The target is an oxidoreductase molybdopterin binding domain-containing protein from Variovorax.

Target sequence: MSLDAVVPVEPRRAASESPNPPASALLHVLGGVPRPAAFAREALERMARHDLGPTQVLCYSGRAVAQVDSYAGARLVDVLDACGFSERPRSELKRCVVVALGDDGYQAIFSWNELYNSTIGEKALVLYEKNGGPLEPHLGALCLISANDARLGPRHLRGLSQIAVKMP

Starting minibinder: NDVEKEVLELVQQFSKGLGPDEKEVMLELASQALSLMERNKGGDEEIQQQAFEIFLNDFQQFLKLARERKKRQ

Folding the sequences together gives this model.
């Protein structure tokens, strides 16, 4: 039988009456990708899901800021590949950097090589979900984590809104 | 810059005859595009053009949906 009967349960009438689809974009991928794009939450949720187990977020003083059971998201490489990033010639890809930008201007930077030719890319995640619901308010609608980093803080990026591919 | 100016002109031109909720969506589309352009000001012109093209596509789709809703009433 169809799985459609499982999903469409609670749509609010007010939300369905708004012309909302373009205003729901959470993330723009721009620059040196063949197909620049904007992604709504639903588009990110349709990508392969990656769960990140219980994580304690610490502030720079070492104190626990949040206690969480699990997060979920899409891999940064899967987001880039949805824009055709890997279709570029390898000679060009080797020179590319990927710059994630948060709403407050914070940046996290990756190389193509790091994302695609090391374990870093296996758990560089665009997170959209905590325990089946939204992220904590201070993280924004999306946040970035590079969970295989030796230290998570430097590339933990709140309010992720833009990814730009550049060739220095 | 010329692309930012074009976004504002399109919003001004096509905001007439829209209800408050529709104007709010249009302004949000423009705000997203202008923010992307501002964050990348002085940088890669390709990104400026890409931000405009994304805006234009979404803007045209929004207007199409708004027109279709109006015909049904």
């Amino acid at each position: 039988m169809s799985l459609d009967a499982v999903v469409p349960v609670e749509p609010r009438r007010a939300a369905s009456e708004s012309p909302n689809p373009p205003a729901s974009a959470l993330l723009h991928v721009l620059g040196g990708v063949p197909r620049p794009a904007a992604f709504a939450r639903e588009a990110l949720e349709r990508m392969a899901r990656h769960d990140l187990g219980p994580t304690q977020v610490l502030c720079y003083s070492g104190r626990a800021v949040a206690q969480v059971d699990s997060y979920a998201g899409a891999r940064l490489v899967d987001v880039l590949d949805a824009c055709g990033f890997s279709e570029r010639p390898r000679s060009e890809l080797k020179r590319c950097v990927v710059v994630a930008l948060g709403d407050d201007g914070y940046q996290a930077i990756f190389s193509w090589n790091e994302l695609y030719n090391s374990t870093i890319g296996e758990k560089a995640l665009v997170l959209y979900e905590k325990n089946g619901g939204p992220l904590e308010p201070h993280l924004g609608a999306l946040c970035l984590i590079s969970a295989n980093d030796a230290r998570l803080g430097p590339r933990h990026l709140r309010g992720l809104s833009q990814i730009a591919v550049k060739m220095p | 810059n010329d692309v930012e100016k074009e976004v504002l002109e399109l919003v001004q031109q096509f905001s007439k005859g829209l209800g408050p909720d529709e104007k709010e969506v249009m302004l949000e589309l423009a705000s997203q595009a202008l923010s992307l352009m501002e964050r990348n000001k002085g940088g890669d012109e390709e990104i400026q053009q890409q931000a405009f093209e994304i805006f234009l596509n979404d803007f045209q789709q929004f207007l199409k949906l708004a027109r279709e809703r109006k015909k049904r009433q």

Every structure and binding effect described here is computed, not measured.

## Design 1

Predicted affinity following Arg39→Tyr/Ala51→Val turns out much higher. On binder helix 2, Tyr39 keeps the arginine's contact with target Leu101 but hydrogen-bonds to target Gln107 instead of Ser161. On helix 3, Val51 rests against target Leu30, which alanine only grazed. The binder shifts, and its Gln32 gains contact with target His28 and a hydrogen bond to the Leu26 backbone. Better nonpolar packing plausibly helps, though the credit cannot be divided. This becomes the parent.

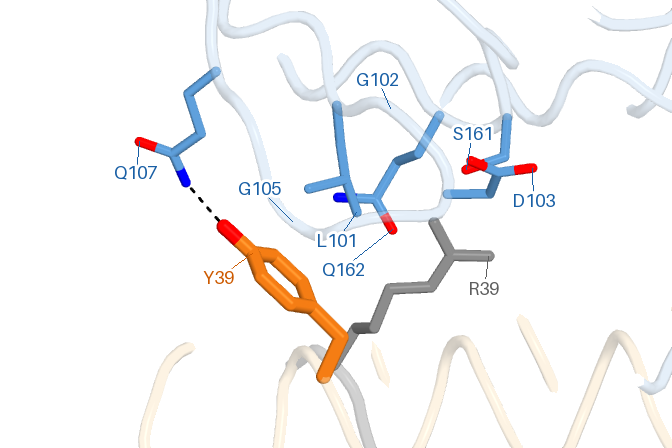
Arg39→Tyr, with the old side chain gray, the new one orange, and target residues including Leu101, Gln107 and Ser161 blue. The close-ups each come from a single predicted structure, whose polar contacts are dashed; the description keeps to bonds found in a majority of the models.

## Design 2

With Glu28→Gln/Leu29→Ile/Tyr39→Trp in place, the binder is predicted to fall far below the parent. No reliable complex emerges. The parent's Glu28 lies against target Pro22 and its Leu29 is peripheral, but I suspect position 39, where a bulkier indole may not reproduce tyrosine's bond to target Gln107.

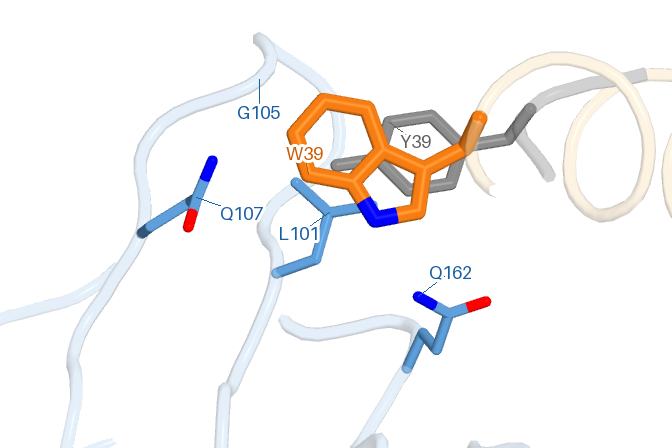
Tyr39→Trp beside target Leu101, Gln107 and Gln162.

## Design 3

Relative to the parent, Ser31→Pro/Tyr39→Trp/Glu46→Gln seems to strongly disfavor the modelled complex. Again the placement is uncertain. Binder Ser31 and Glu46 had little or no target contact, so tryptophan remains suspect, although proline could also distort helix 2.

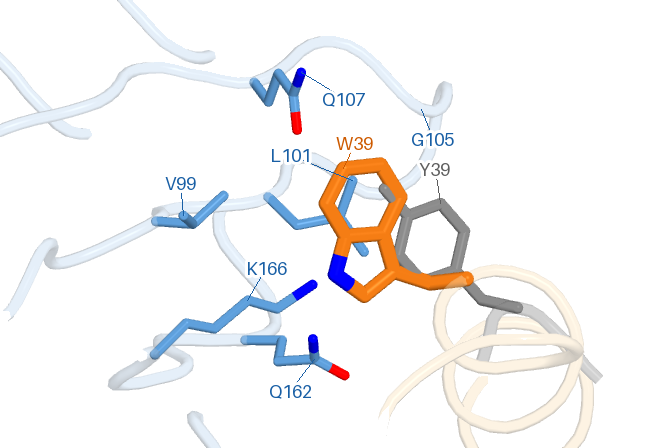
Tyr39→Trp near target Val99, Leu101 and Gln107.

## Design 4

Computed affinity after Ser31→Ala/Tyr39→Arg/Val51→Ala is much lower. This essentially undoes design 1. Arg39 bonds to target Ser161 and forms a salt bridge with Asp103, but Ala51 scarcely reaches target Leu30. In the shifted complex, binder Gln32 loses its hold on target Leu26 and His28, and binder Leu36 leaves target Gln162. The salt bridge apparently cannot compensate.

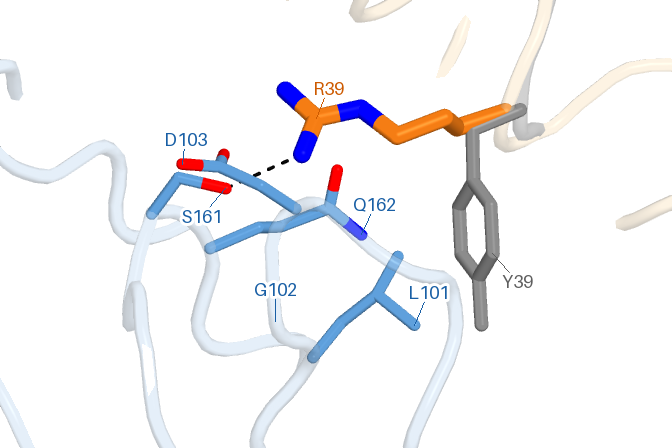
Tyr39→Arg with target Leu101, Asp103 and Ser161.

## Design 5

Carrying Glu28→Gly/Ser31→Ala/Ile54→Val, the binder roughly matches the parent in predicted binding. Gly28 gives up target Pro22, and Ala31 stays out of contact. Val54, on helix 3, keeps isoleucine's contacts with target His28, Pro36 and Ala37 and adds Ala38, while binder Leu29 settles against target Leu26. The changes may be harmless or may cancel, and the parent stays.

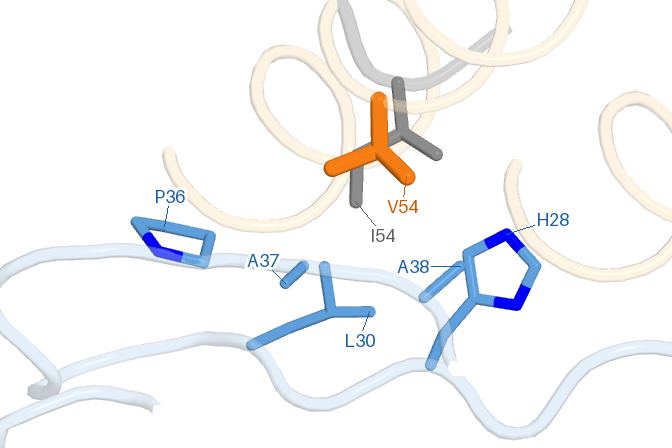
Ile54→Val among target His28, Pro36, Ala37 and Ala38.

## Design 6

Phe14→Glu/Glu28→Gly/Gln48→Ala appears to favor complex formation in the prediction. The contacts do not explain why: binder positions 14 and 48, on helices 1 and 3, have no persistent target contact before or after, and Gly28 simply loses target Pro22. The binder shifts, so the effect may be indirect. All three substitutions pass into the new parent.

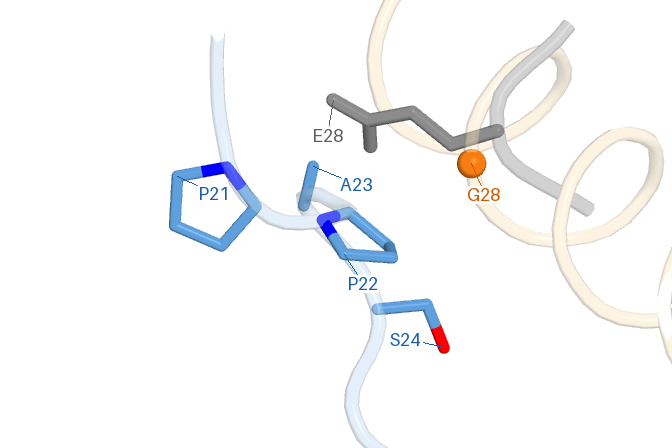
Glu28→Gly opposite target Pro21, Pro22, Ala23 and Ser24.

## Design 7

Expected affinity following Ser31→Ala/Tyr39→Phe/Glu45→Pro comes out lower. Phe39 still lies against target Leu101 but lacks the hydroxyl that bonded to Gln107. As the binder shifts, its Leu36 leaves target Gln162, and its loop residue Asp44 loses a salt bridge to target Lys166. Binder positions 31 and 45 make no lasting contact, so the hydroxyl probably matters, though proline near the loop could contribute.

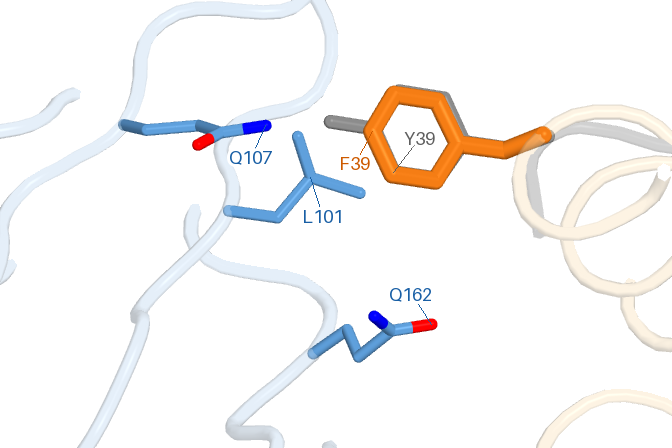
Tyr39→Phe with target Leu101, Gln107 and Gln162.

## Design 8

With Gln32→Leu/Tyr39→Leu, the binder is predicted to underperform the parent badly. It finds no dependable position. Leucine can make neither the bond from binder Gln32 to the target Leu26 backbone nor that from Tyr39 to target Gln107, which suggests that hydrophobicity alone is insufficient here.

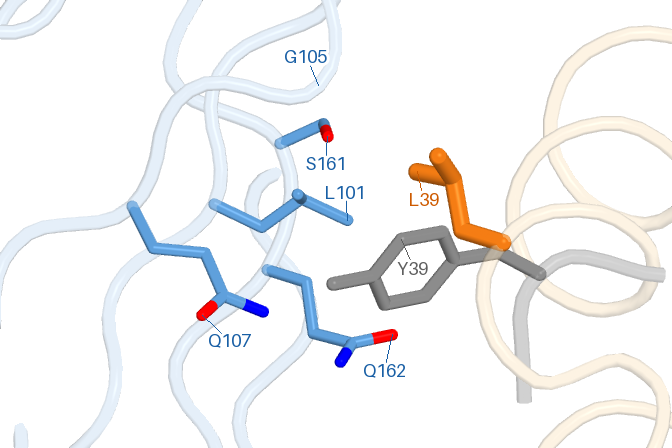
Tyr39→Leu near target Leu101, Gln107 and Ser161.

## Design 9

Against the parent, Leu36→Tyr/Asp58→Tyr looks very unfavorable for predicted binding. The resulting complex is too uncertain to interpret. The parent's Leu36, on helix 2, fits against target His28 and Gln162, where a tyrosine ring may be too large. Its Asp58 only brushes target Leu26 and Ala38, though added bulk there could also interfere.

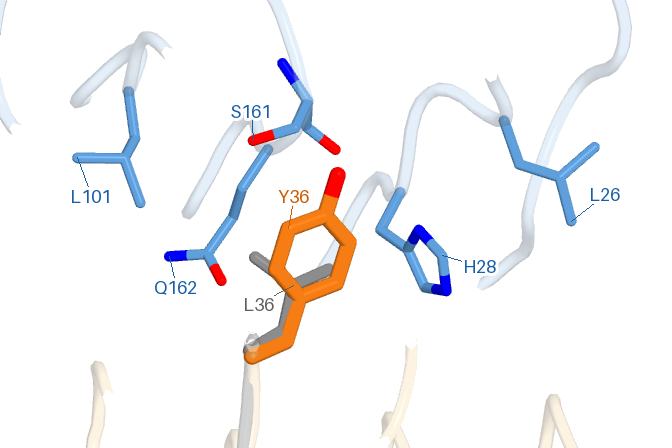
Leu36→Tyr near target Leu26, His28 and Gln162.

## Design 10

Modelled affinity after Leu29→Pro/Gln32→Leu/Asn40→Met is far lower. The binder docks differently, with Pro29 and Met40 making no stable contact. Leu32 has left target Leu26 and His28 and merely skims Gln162, and the hydrogen bond from binder Asn40 to target Gln162 is gone. Lost polar anchors and a proline within helix 2 are both plausible causes.

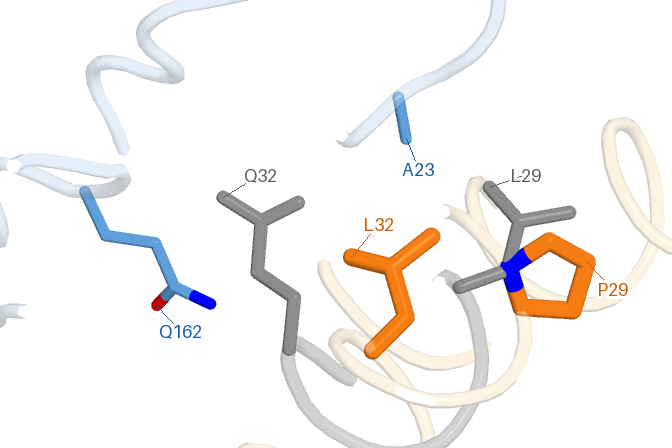
Gln32→Leu and Leu29→Pro with target Ala23 and Gln162.

## Design 11

With Glu24→Arg/Leu29→Asn/Ile54→Ala in place, the binder trails the parent by a wide predicted margin. Arg24 stays peripheral, and Asn29 actually gains a hydrogen bond to target Ser24 and contact with Leu26. Binder Gln50 also reaches target Leu30. However, Ala54 loses target Pro36 and Ala37 and hardly meets His28, from which binder Gln32 also separates. Alanine is probably too small for a site that accepted valine.

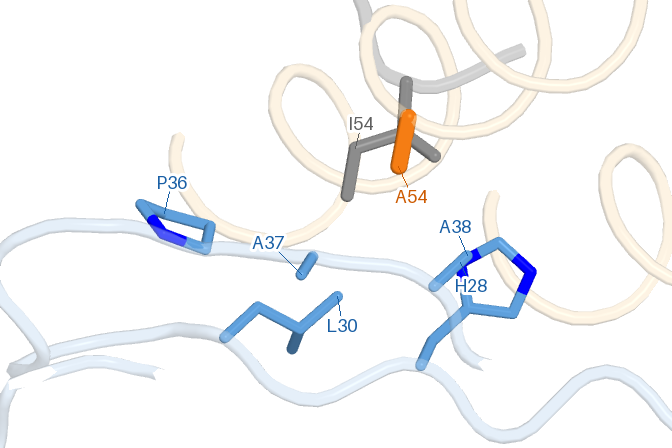
Ile54→Ala facing target His28, Pro36, Ala37 and Ala38.

## Design 12

Asp44→Phe/Gln50→Asn/Val51→Ala seems to work strongly against the computed complex. No convincing arrangement is found. Phenylalanine cannot form the salt bridge with target Lys166, the shorter asparagine may miss glutamine's hydrogen bond to the target Gly31 backbone, and alanine offers target Leu30 less surface. Any of these could be responsible.

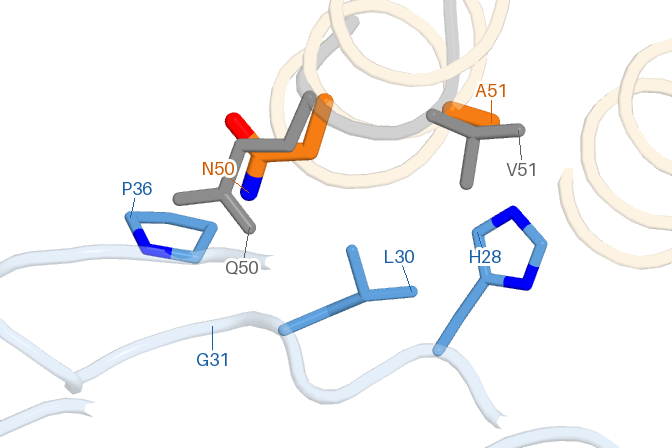
Gln50→Asn and Val51→Ala near target Leu30, Gly31 and Pro36.

## Design 13

Predicted affinity following Gln32→Ala/Asn40→Ile drops sharply. The binder cannot be placed with confidence. Both substitutions remove amides from helix 2, one bonded to the target Leu26 backbone and the other to target Gln162. As in design 10, they go together, so their separate importance is unresolved.

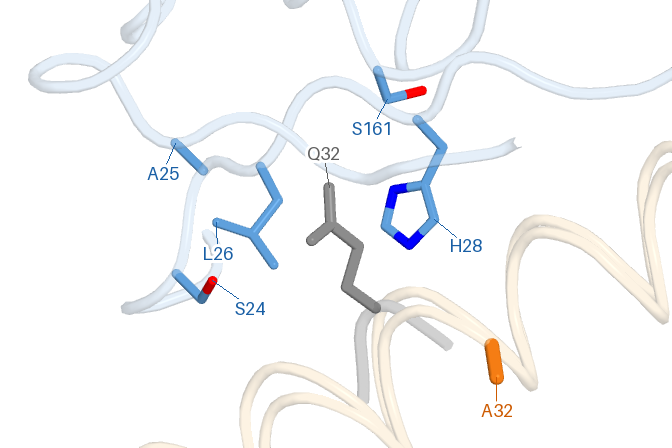
Gln32→Ala beside target Ala25, Leu26 and His28.

## Design 14

Bearing Leu29→Arg/Leu36→Tyr/Asp44→Gly, the binder is expected to do far worse than the parent. Its position is again undefined. Binder Leu29 was marginal, so the likelier causes are tyrosine crowding target His28 and Gln162, as suspected in design 9, and the missing charge opposite target Lys166.

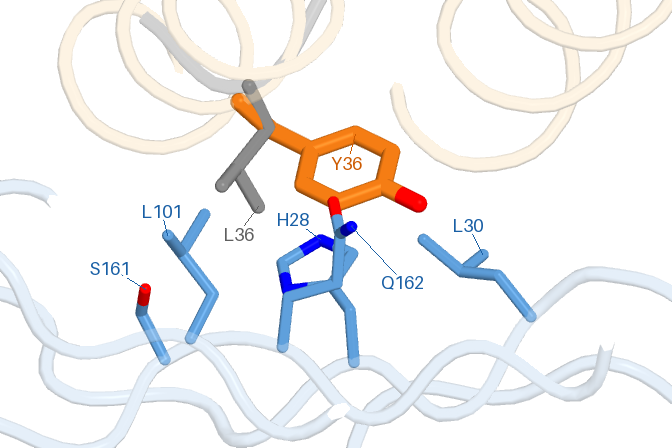
Leu36→Tyr with target His28, Leu30 and Gln162.

## Design 15

Relative to the parent, Glu24→Leu/Leu36→Asn appears to greatly weaken predicted association. No trustworthy complex results. Binder Glu24 only grazed target Ala23, which points toward position 36, where a polar asparagine would poorly replace leucine's nonpolar surface against target His28 and Gln162.

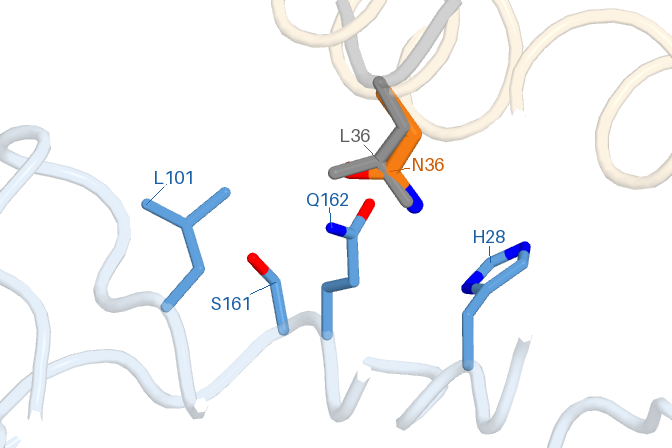
Leu36→Asn near target His28, Leu101 and Gln162.

## Design 16

Computed affinity after Met26→Phe/Leu29→Met/Ile54→Val turns out higher. Neither Phe26 nor Met29 holds a contact with the target. Val54 trades target His28 for Ala38 while keeping Pro36 and Ala37, and the shift brings binder Gln50 against target Gly31. Helix 3 may seat better, but valine came with no net gain in design 5, so I cannot credit it alone. These substitutions are kept.

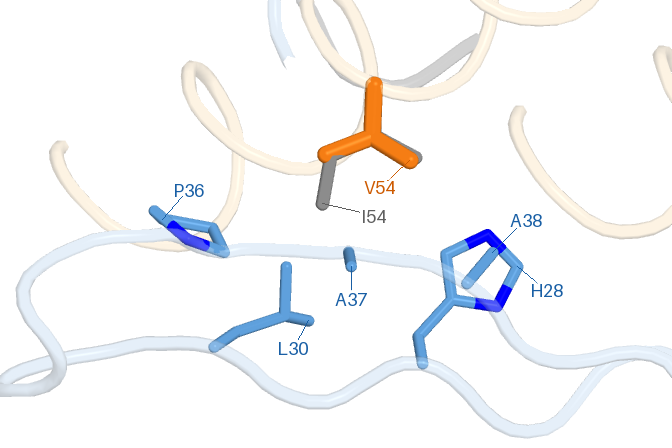
Ile54→Val with target His28, Pro36, Ala37 and Ala38.

## What the target wants

Design 16 is the best overall, with a confidently modelled interface and much stronger predicted binding than the start. It combines the substitutions of designs 1, 6 and 16.

Final sequence: NDVEKEVLELVQQESKGLGPDEKEVFLGMASQALSLMEYNKGGDEEIAQQVFEVFLNDFQQFLKLARERKKRQ

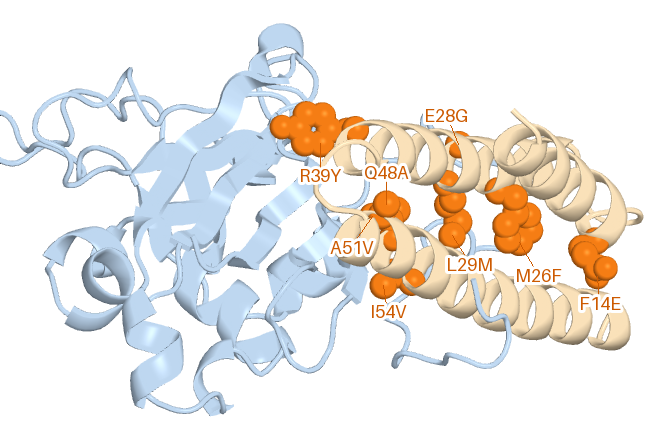
The whole final complex, with the target pale blue, the binder pale orange and side chains that differ from the start as orange spheres.

On binder helix 2, the predictions favor a medium aliphatic residue, Leu36, against target His28 and Gln162, and tyrosine at 39, whose ring meets target Leu101 while its hydroxyl bonds to Gln107. Amides at 32 and 40 supply hydrogen bonds to the target Leu26 backbone and Gln162. The binder loop offers acidic Asp44 to target Lys166.

On helix 3, they favor branched nonpolar side chains: Ile47 and Val51 against target Leu30, and valine or isoleucine at 54 against target Pro36 and Ala37. Binder Gln50 reaches the target Gly31 backbone, and Phe62, never varied, rests on target Ala15.

The predictions argue against replacing binder Tyr39, putting tyrosine or asparagine at 36, shrinking 51 or 54 to alanine, removing the polar anchors, or introducing proline into helix 2. Because substitutions always came in groups, each of these preferences remains an inference.